# Shaping a minibinder against a Fic protein

A tyrosine on one of the target's helices sits where two helices of the starting binder meet, offering a ring to pack against and a hydroxyl for hydrogen bonds. The target is the cell filamentation protein Fic from Eubacterium maltosivorans, and the binder is a helical minibinder of 83 residues. All structures and effects described here are computed predictions, untested by experiment.

Target sequence: MVKNELLECLLREKEARHSNGVIYYYTQTKMAYNSNRFEGNRLSEDQVREIFLKNTILSSNNIPVDINDIIKTINHFNAFDYMLEIAREPLTEKVIKKFHFLLNRGTICEYTKDRIEAYINNQNMESILSEYAINILLEKYNTLIKKSLHNLIEFYMQFEMIHPFKEGNGKVGRLILFKECLNSGIMPFIIMKDFRLYYKREINDYEKKKRYLNEICLLSQDQYRTICKYFQII

Starting binder: MRRRRGFLEDNDELKILVEFARENGLIDEDADIDFFSESELRELWAKVRKALEDTDDEDAIKMLIKIENILDFLIFLIADDDR

Folding the sequences together gives this model.
């Protein structure tokens, strides 16, 4: 079972700026890579690691790199750091909007449109109905005294179904999931980009989709636990 | 080298996963995955991904995903050491 040692280790390593080979570096780069790749980011894992370590991009002759992919990668690092800082705080609409804002800050789409309108849209949910649905979901979730992994996965699924933002909902949801694991004493995990491809027979049945997601989360949690053991955190 | 060998040798679940891979022809009977090069690990990773595409057995899928996760971490460790 996860103790306070993991969050304390992640925060300590973040502040000390430890080199590669620590859990913070592993988690930051793997989450940014996999989570952004779910949303169409084309950077390789090596490119993500190079950005994290050196603030440079590995050259790829004659293959253009979308600058939004680089920006979104850096944004994910910053959103993850914010998540660690507020990991033990209650989950609120303000936190959810802040995750979305940080994840989408400074993208090229923002620069090619009215900057004030783009900035406002980046901070707000898409509709009043979506915002209302999110607040109902949060109220129900926050009445739970002791949250289980099932409660976190249910929140994640309901968040994805509400779809409160124009884009980036999956990335926000995965940050929430990691945060709430830390806040609830549950071992967190990183969902790898390819897991959906392996359950290709099931699409429209909510209960079956929930079962598959639960299995993916448990497998990812076992992997992260193994990595934490390797780094001698647990 | 000790880091990588100790990781795999000290985990009973990993031994079960390696035997599953061996039984399903993903690695040779006498192969010792602790001594695989990055190239050999990536080759095995590709075989695991191919097997995931070809199987509908949910229990086999779980085992293959676990093997893929281990290979991904081993490749991460080698790439990290080379930088």
């Amino acid at each position: 079972m996860v103790k306070n040692e993991l969050l304390e280790c992640l925060l300590r390593e973040k502040e000390a700026r430890h080199s590669n080979g620590v859990i913070y570096y592993y988690t930051q780069t793997k989450m940014a890579y996999n989570s952004n790749r779910f949303e169409g980011n084309r950077l390789s894992e090596d490119q993500v690691r190079e950005i994290f370590l050196k603030n440079t991009i590995l050259s790829s002759n004659n293959i253009p790199v979308d600058i939004n992919d680089i920006i979104k990668t850096i944004n994910h690092f910053n959103a993850f750091d914010y998540m660690l800082e507020i990991a033990r705080e209650p989950l609120t609409e303000k936190v959810i909007k802040k995750f979305h804002f940080l994840l989408n800050r400074g993208t090229i789409c923002e620069y090619t449109k009215d900057r004030i309108e783009a900035y406002i849209n980046n901070q707000n949910m898409e509709s009043i109905l979506s915002e209302y649905a999110i607040n109902i979901l949060l109220e129900k979730y926050n009445t739970l005294i002791k949250k289980s992994l099932h409660n976190l996965i249910e929140f994640y699924m309901q968040f994805e179904m509400i779809h409160p933002f124009k884009e980036g909902n999956g990335k926000v949801g995965r940050l929430i999931l990691f945060k709430e694991c830390l806040n609830s004493g549950i071992m967190p995990f990183i969902i790898m980009k390819d897991f959906r491809l392996y359950y290709k027979r099931e699409i429209n049945d909510y209960e079956k989709k929930k079962r598959y997601l639960n299995e993916i989360c448990l497998l990812s949690q076992d992997q992260y636990r193994t990595i934490c053991k390797y780094f001698q955190i647990i | 080298m000790r880091r990588r060998r100790g990781f795999l040798e000290d985990n009973d679940e990993l031994k079960i996963l390696v035997e599953f891979a061996r039984e399903n022809g993903l690695i040779d009977e006498d192969a010792d995955i602790d001594f695989f090069s990055e190239s050999e690990l990536r080759e095995l990773w590709a075989k695991v991904r191919k097997a995931l595409e070809d199987t509908d057995d949910e229990d086999a899928i779980k085992m293959l995903i676990k093997i893929e996760n281990i290979l991904d971490f081993l490749i991460f460790l080698i790439a990290d050491d080379d930088r």

That tyrosine is target Y198. The binder's fourth helix runs past it and on toward target Y25, Y26 and Y230. Each mutant is built from the running best and compared with it, beginning with the starting binder.

## The face around target Y25 and Y26

Predicted binding by the D56W, F76V variant trails that of the running best by a wide margin. Binder D56, in a loop, only grazes target K200 and R201, whereas F76, on helix 4, rests against target Y25, Y26, K30 and R49. The mutant has no reliable modelled pose, so its contacts cannot be read. Valine may be too small to replace the ring, but the new tryptophan could also be responsible.

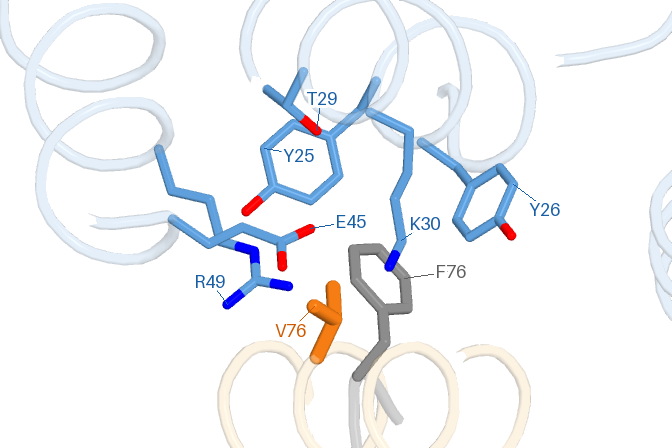
F76V beside target Y25, Y26, K30 and R49, with the old side chain in gray, the new one in orange and target residues in blue. Only one of the repeated predictions is pictured each time, with dashes for its possible hydrogen bonds; the text goes by what most predictions agree on, which may be fewer bonds.

Together, R3V, F76M and D80L are predicted to reduce affinity. Binder M76 keeps target Y25 and Y26 but no longer reaches K30 or R49. Further along helix 4, L80 trades the aspartate's contact with target N20 and hydrogen bond to the G21 backbone for packing against V22 and Y25. Binder V3 loses a faint touch on target Y230. The whole binder also shifts, making the cost hard to assign.

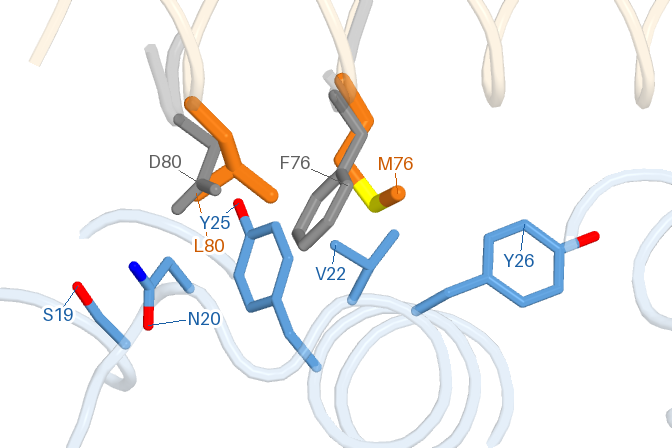
F76M and D80L near target N20, V22, Y25 and Y26, with the old binder laid onto the new pose.

## Target D194 and the charged flanks

The R49L, I61A variant's predicted affinity is higher than that of the running best. Binder R49, on helix 3, forms a salt bridge with target D194 and a hydrogen bond to Y198, but lies near the like-charged K193. Leucine gives up all of these and simply packs against D194. On helix 4, the smaller A61 contacts target Y198, where isoleucine contacted Y199. Relief of repulsion or a closer fit may outweigh the lost polar bonds. Both changes are carried forward.

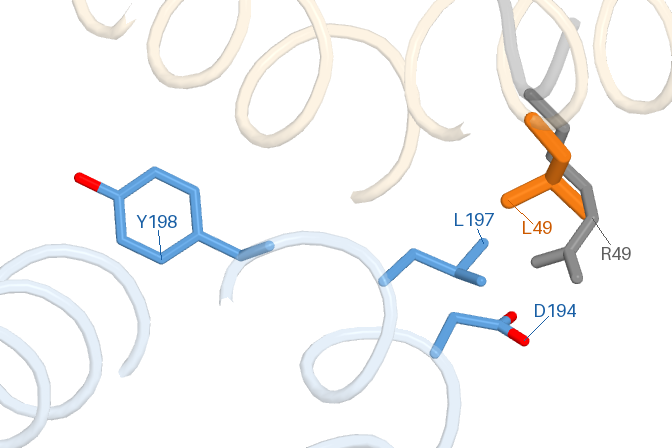
R49L beside target D194, L197 and Y198.

Here is the picture for R2Y, E68K and D72E: this mutant is predicted to bind far worse. On helix 4, binder K68 turns a repulsion from target D194 into a salt bridge, while Y2 gains contact with target Y230. However, binder E72, still paired with target K30, now brings its negative charge near D194 rather than E45, and binder L49 loses its hold on D194. A new salt bridge does not guarantee a better design.

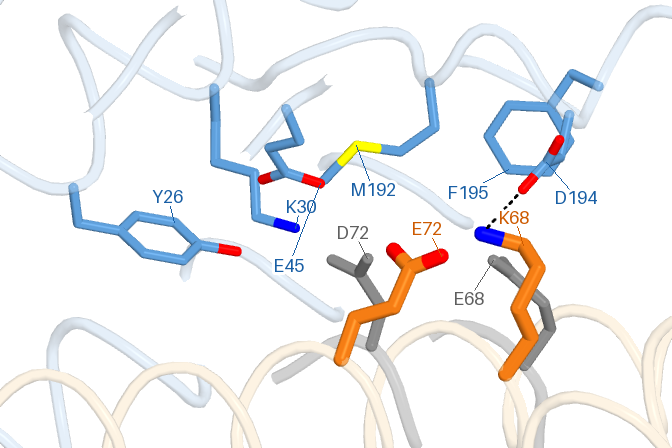
D72E and E68K among target K30, E45, M192, D194 and F195.

With F7S and F76M, predicted affinity is greatly diminished. Binder F7, on helix 1, normally lies against target T226 and Y230, and F76 covers target V22, Y25, Y26 and K30. No dependable pose emerges for the mutant. Removing both rings plausibly strips away too much nonpolar surface, though their shares cannot be separated.

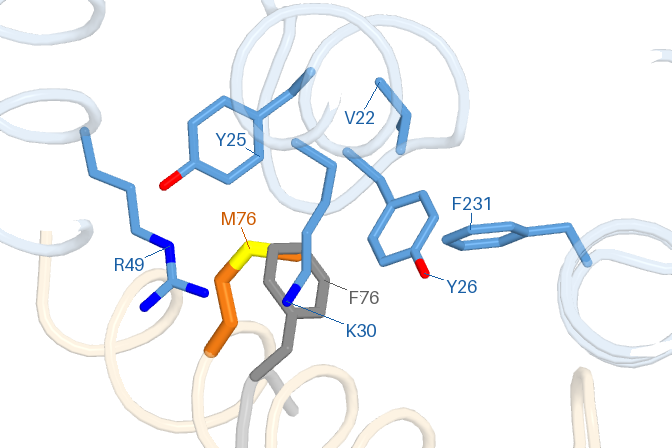
F76M near target V22, Y25, Y26 and K30.

## Target M192, F195 and Q223, and the binder's tail

Predicted binding by the N69L variant surpasses that of the running best. Binder N69, midway along helix 4, contacts target Q223 through packing and a backbone hydrogen bond. Leucine preserves both and adds packing against target M192 and F195. This change stands alone, so the credit is its own: a similarly sized but nonpolar side chain probably suits these greasy neighbours better than an amide. L69 joins the running best.

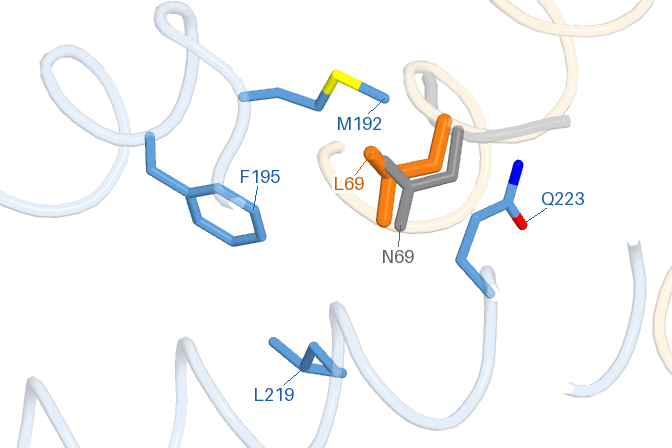
N69L among target M192, F195, L219 and Q223.

R83L is an affinity-neutral change in the prediction. At the binder's very end, arginine only brushes target L53, while leucine packs against it. A contact made by a loose tail may be worth little, and R83 stays.

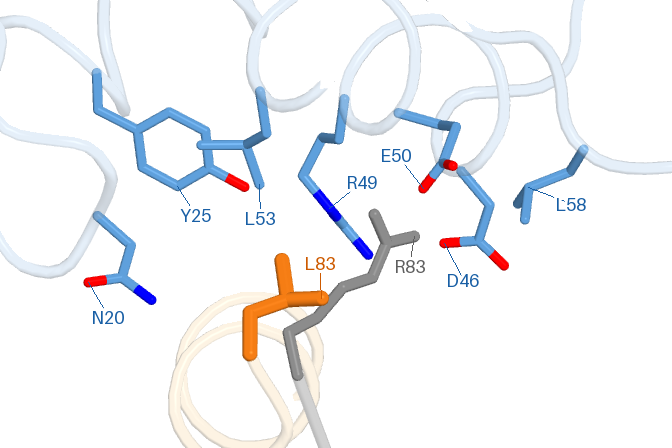
R83L near target R49, E50, L53 and L58.

For the A61I, L69W, F73Y variant, computed affinity is much lower than that of the running best. Binder W69 leaves target M192 and F195 for L219, D222, Q223 and T226. Binder Y73 keeps target Y26, I227 and F231 but loses Y230, and I61 lacks alanine's contact with target Y198. The pose moves, and binder F7, L49 and K66 lose contacts too. All three side chains are larger, so crowding is a reasonable inference.

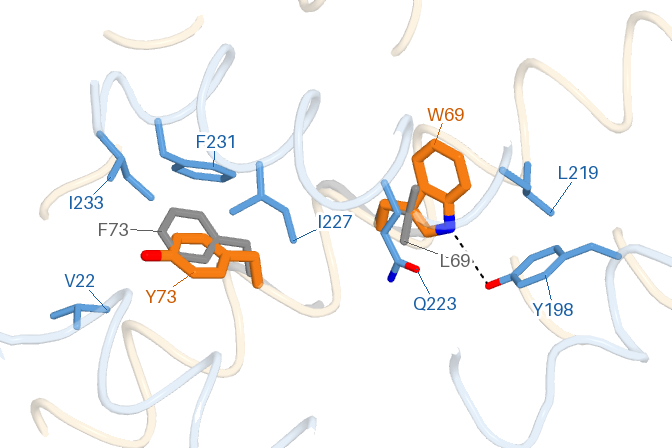
L69W and F73Y near target L219, Q223, I227 and F231, with the old binder laid onto the new pose.

The L49W, L69F mutant is predicted to bind worse. Binder W49 keeps target D194 and adds L197. Binder F69, however, turns toward target Q223, T226 and I227, giving up M192, F195 and the backbone hydrogen bond. Both aromatics tried at position 69 miss the spot that leucine fills, which suggests that shape matters as well as greasiness, although neither is tested alone.

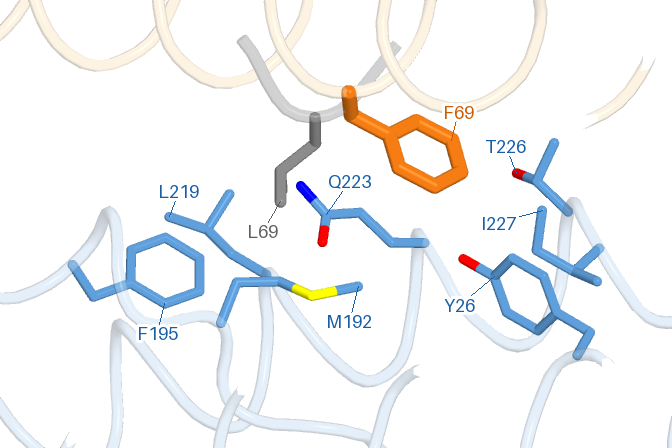
L69F among target M192, F195, Q223, T226 and I227.

## The rims of the site

With R4Q and F76W, predicted affinity stays about level. Binder position 4 skims target Y230 with either side chain. Binder W76 retains the phenylalanine's contacts with target Y25, Y26 and K30 and extends to R49, while binder R3 loses a backbone hydrogen bond to target Y230. This face seems to accept a larger ring without rewarding it, and neither change is kept.

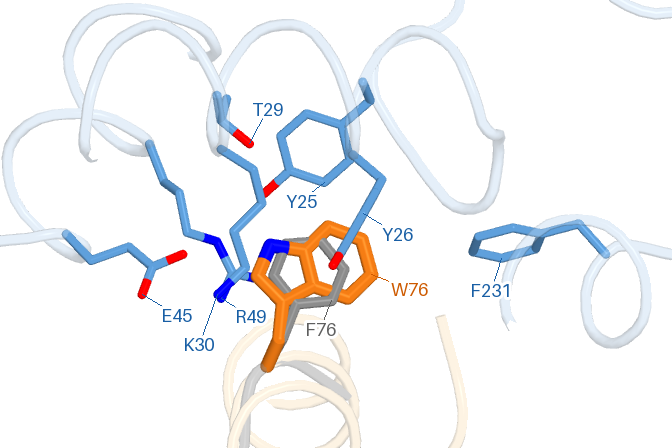
F76W beside target Y25, Y26, K30 and R49.

Predicted binding by the E53N, K66R, E68F variant exceeds that of the running best. Binder E68 holds a negative charge near target D194; phenylalanine removes that repulsion and packs against M192, D194 and F195. Binder R66 keeps lysine's contact with target L219 and adds a salt bridge to D222. On helix 3, binder N53 replaces a marginal touch on target K200 with a backbone hydrogen bond to R201, and binder T55 switches its own bond from K200 to R201.

Extra nonpolar burial beside binder L69 is an appealing explanation, but no mutant isolates it. All three changes are carried forward.

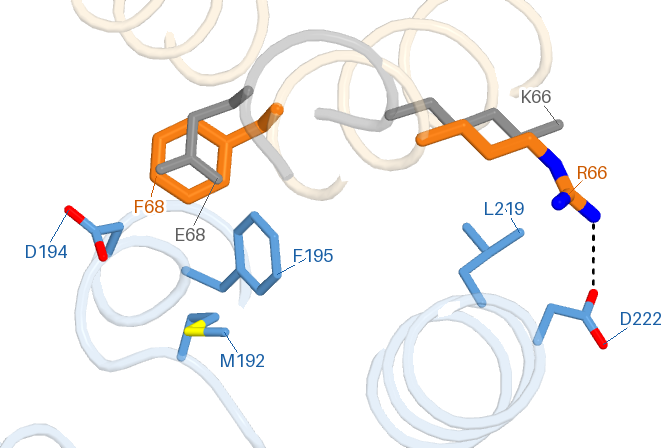
E68F and K66R beside target M192, D194, F195, L219 and D222.

The pair L8P and D80E is predicted to be neutral for affinity. Binder D80 hardly reaches target Y25, whereas the longer glutamate packs against it, hydrogen-bonds to it and forms a salt bridge with target R49. Binder P8 gains contact with target Y230. Against this, binder R3 and F7 each lose a contact, and the bridge from binder R66 to target D222 disappears. Neither change is kept.

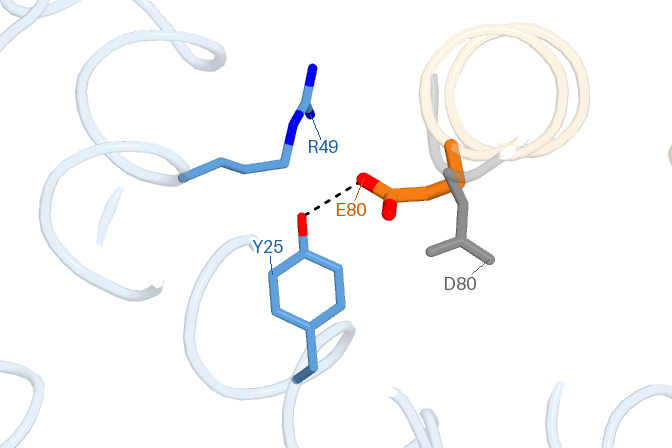
D80E beside target Y25 and R49.

With D80E alone, computed affinity is essentially the same as that of the running best. Binder E80 again packs against and hydrogen-bonds to target Y25, this time without the bridge to R49, and binder R66 again loses target D222. Polar bonds at an edge compete with water, which may explain the lack of gain. D80 stays.

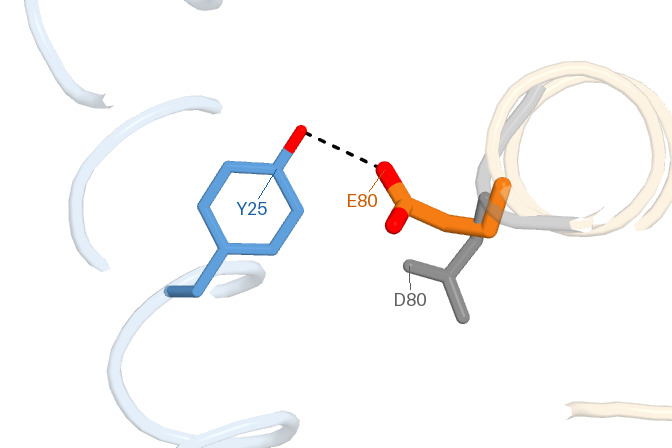
D80E beside target Y25.

The L8P, I70T, D80E mutant is also predicted to bind about the same, and is set aside. Binder E80 engages target Y25 and R49, P8 finds no lasting partner, and position 70 only grazes target Q223 as either residue. Binder R3 and R66 lose their polar bonds. Since every D80E mutant loses the bridge to target D222 with no clear penalty, that bridge may contribute little.

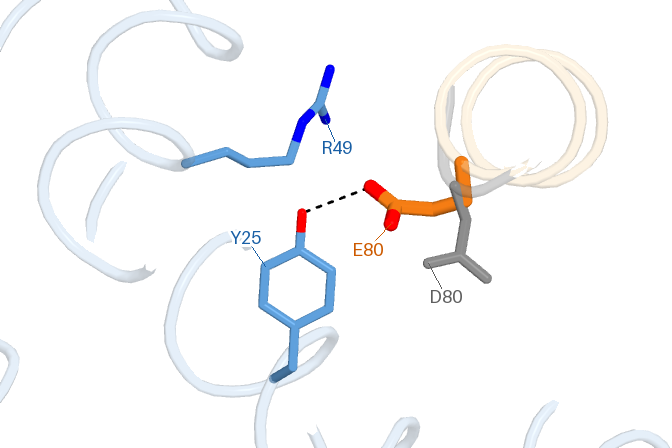
D80E with target Y25 and R49.

## Around target I227 and Y198

With F73L, predicted affinity is diminished. Binder F73, on helix 4, nestles among target Y26, I227, Y230 and F231, while leucine reaches only I227. Binder R66 also loses its salt bridge. The likely cause is the loss of aromatic packing, because a short branched side chain cannot span this pocket as a flat ring does.

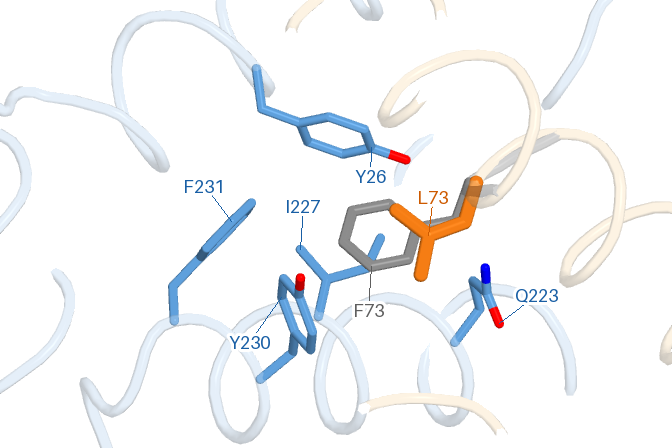
F73L among target Y26, I227, Y230 and F231.

Predicted binding by the T55S variant resembles that of the running best. This binder loop residue makes a backbone hydrogen bond to target R201 as either threonine or serine, so the methyl group appears dispensable. T55 is retained.

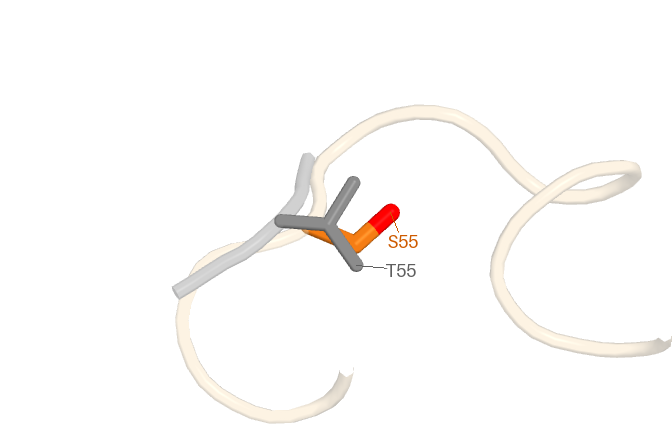
T55S, with no target residue close enough to be drawn.

L52W is predicted to be an affinity-reducing change. On helix 3, tryptophan contacts target F195 and Y198 just as leucine does, but its neighbours suffer. Binder A61 and I65 both lose target Y198, and binder N53 loses its bond to target R201. The bulky ring seems to wedge the surrounding residues away from the target.

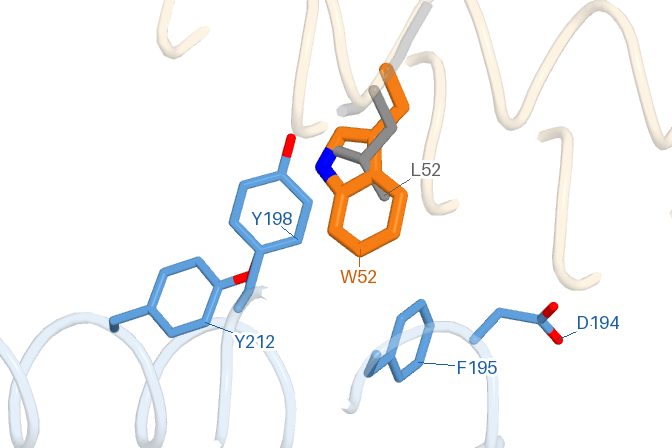
L52W beside target D194, F195, Y198 and Y212.

The L69V, F73L variant's predicted affinity is far lower than that of the running best. Binder V69 keeps target F195 and Q223 but loses M192 and the backbone hydrogen bond. Binder L73 again reaches only target I227, and binder L52 loses target F195 and Y198. The drop exceeds that of F73L alone, suggesting that valine is too short for position 69.

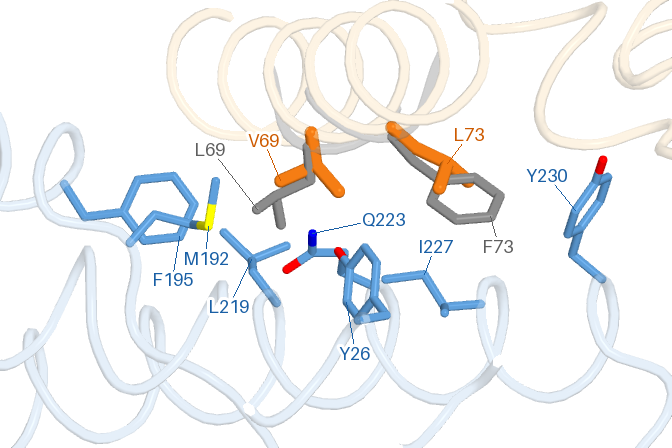
L69V and F73L among target Y26, M192, F195, Q223, I227 and Y230.

## What this target wants

The best design overall carries R49L, E53N, I61A, K66R, E68F and N69L. It is predicted to bind far better than the starting binder, and its modelled interface is confident.

Final binder: MRRRRGFLEDNDELKILVEFARENGLIDEDADIDFFSESELRELWAKVLKALNDTDDEDAAKMLIRIFLILDFLIFLIADDDR

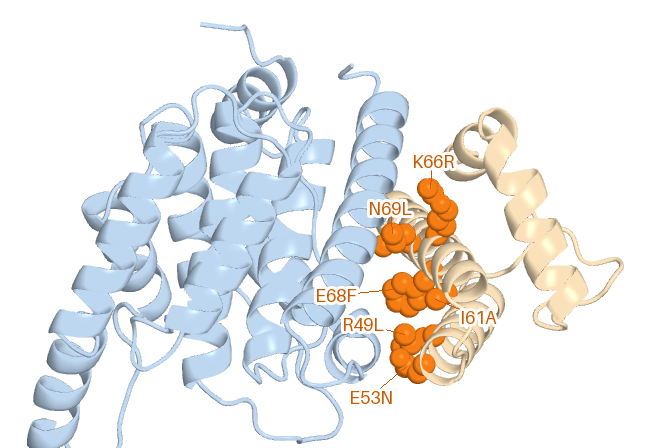
The whole final complex, with the target in pale blue, the binder in pale orange and side chains that differ from the start as orange spheres.

The predictions favor a nonpolar stripe along binder helix 4, with each side chain sized to its spot. The clearest preferences are leucine at 69, against target M192 and F195, and phenylalanine at 73, among target Y26, I227, Y230 and F231. Binder position 76 appears to need an aromatic ring over target Y25 and Y26, and F7 is best kept against target Y230. Around target Y198, binder L52 fits better than tryptophan and packs alongside I65 and A61. Near target D194, the favored design uses nonpolar L49 and F68, though both arrive with other changes, as do N53 and R66.

The predictions argue against shrinking the binder's aromatic anchors, adding bulk at 52, or making 69 larger or smaller than leucine. They offer little reward for extra contacts at peripheral binder positions 80 and 83, and a new salt bridge is no reason to give up well-fitted packing.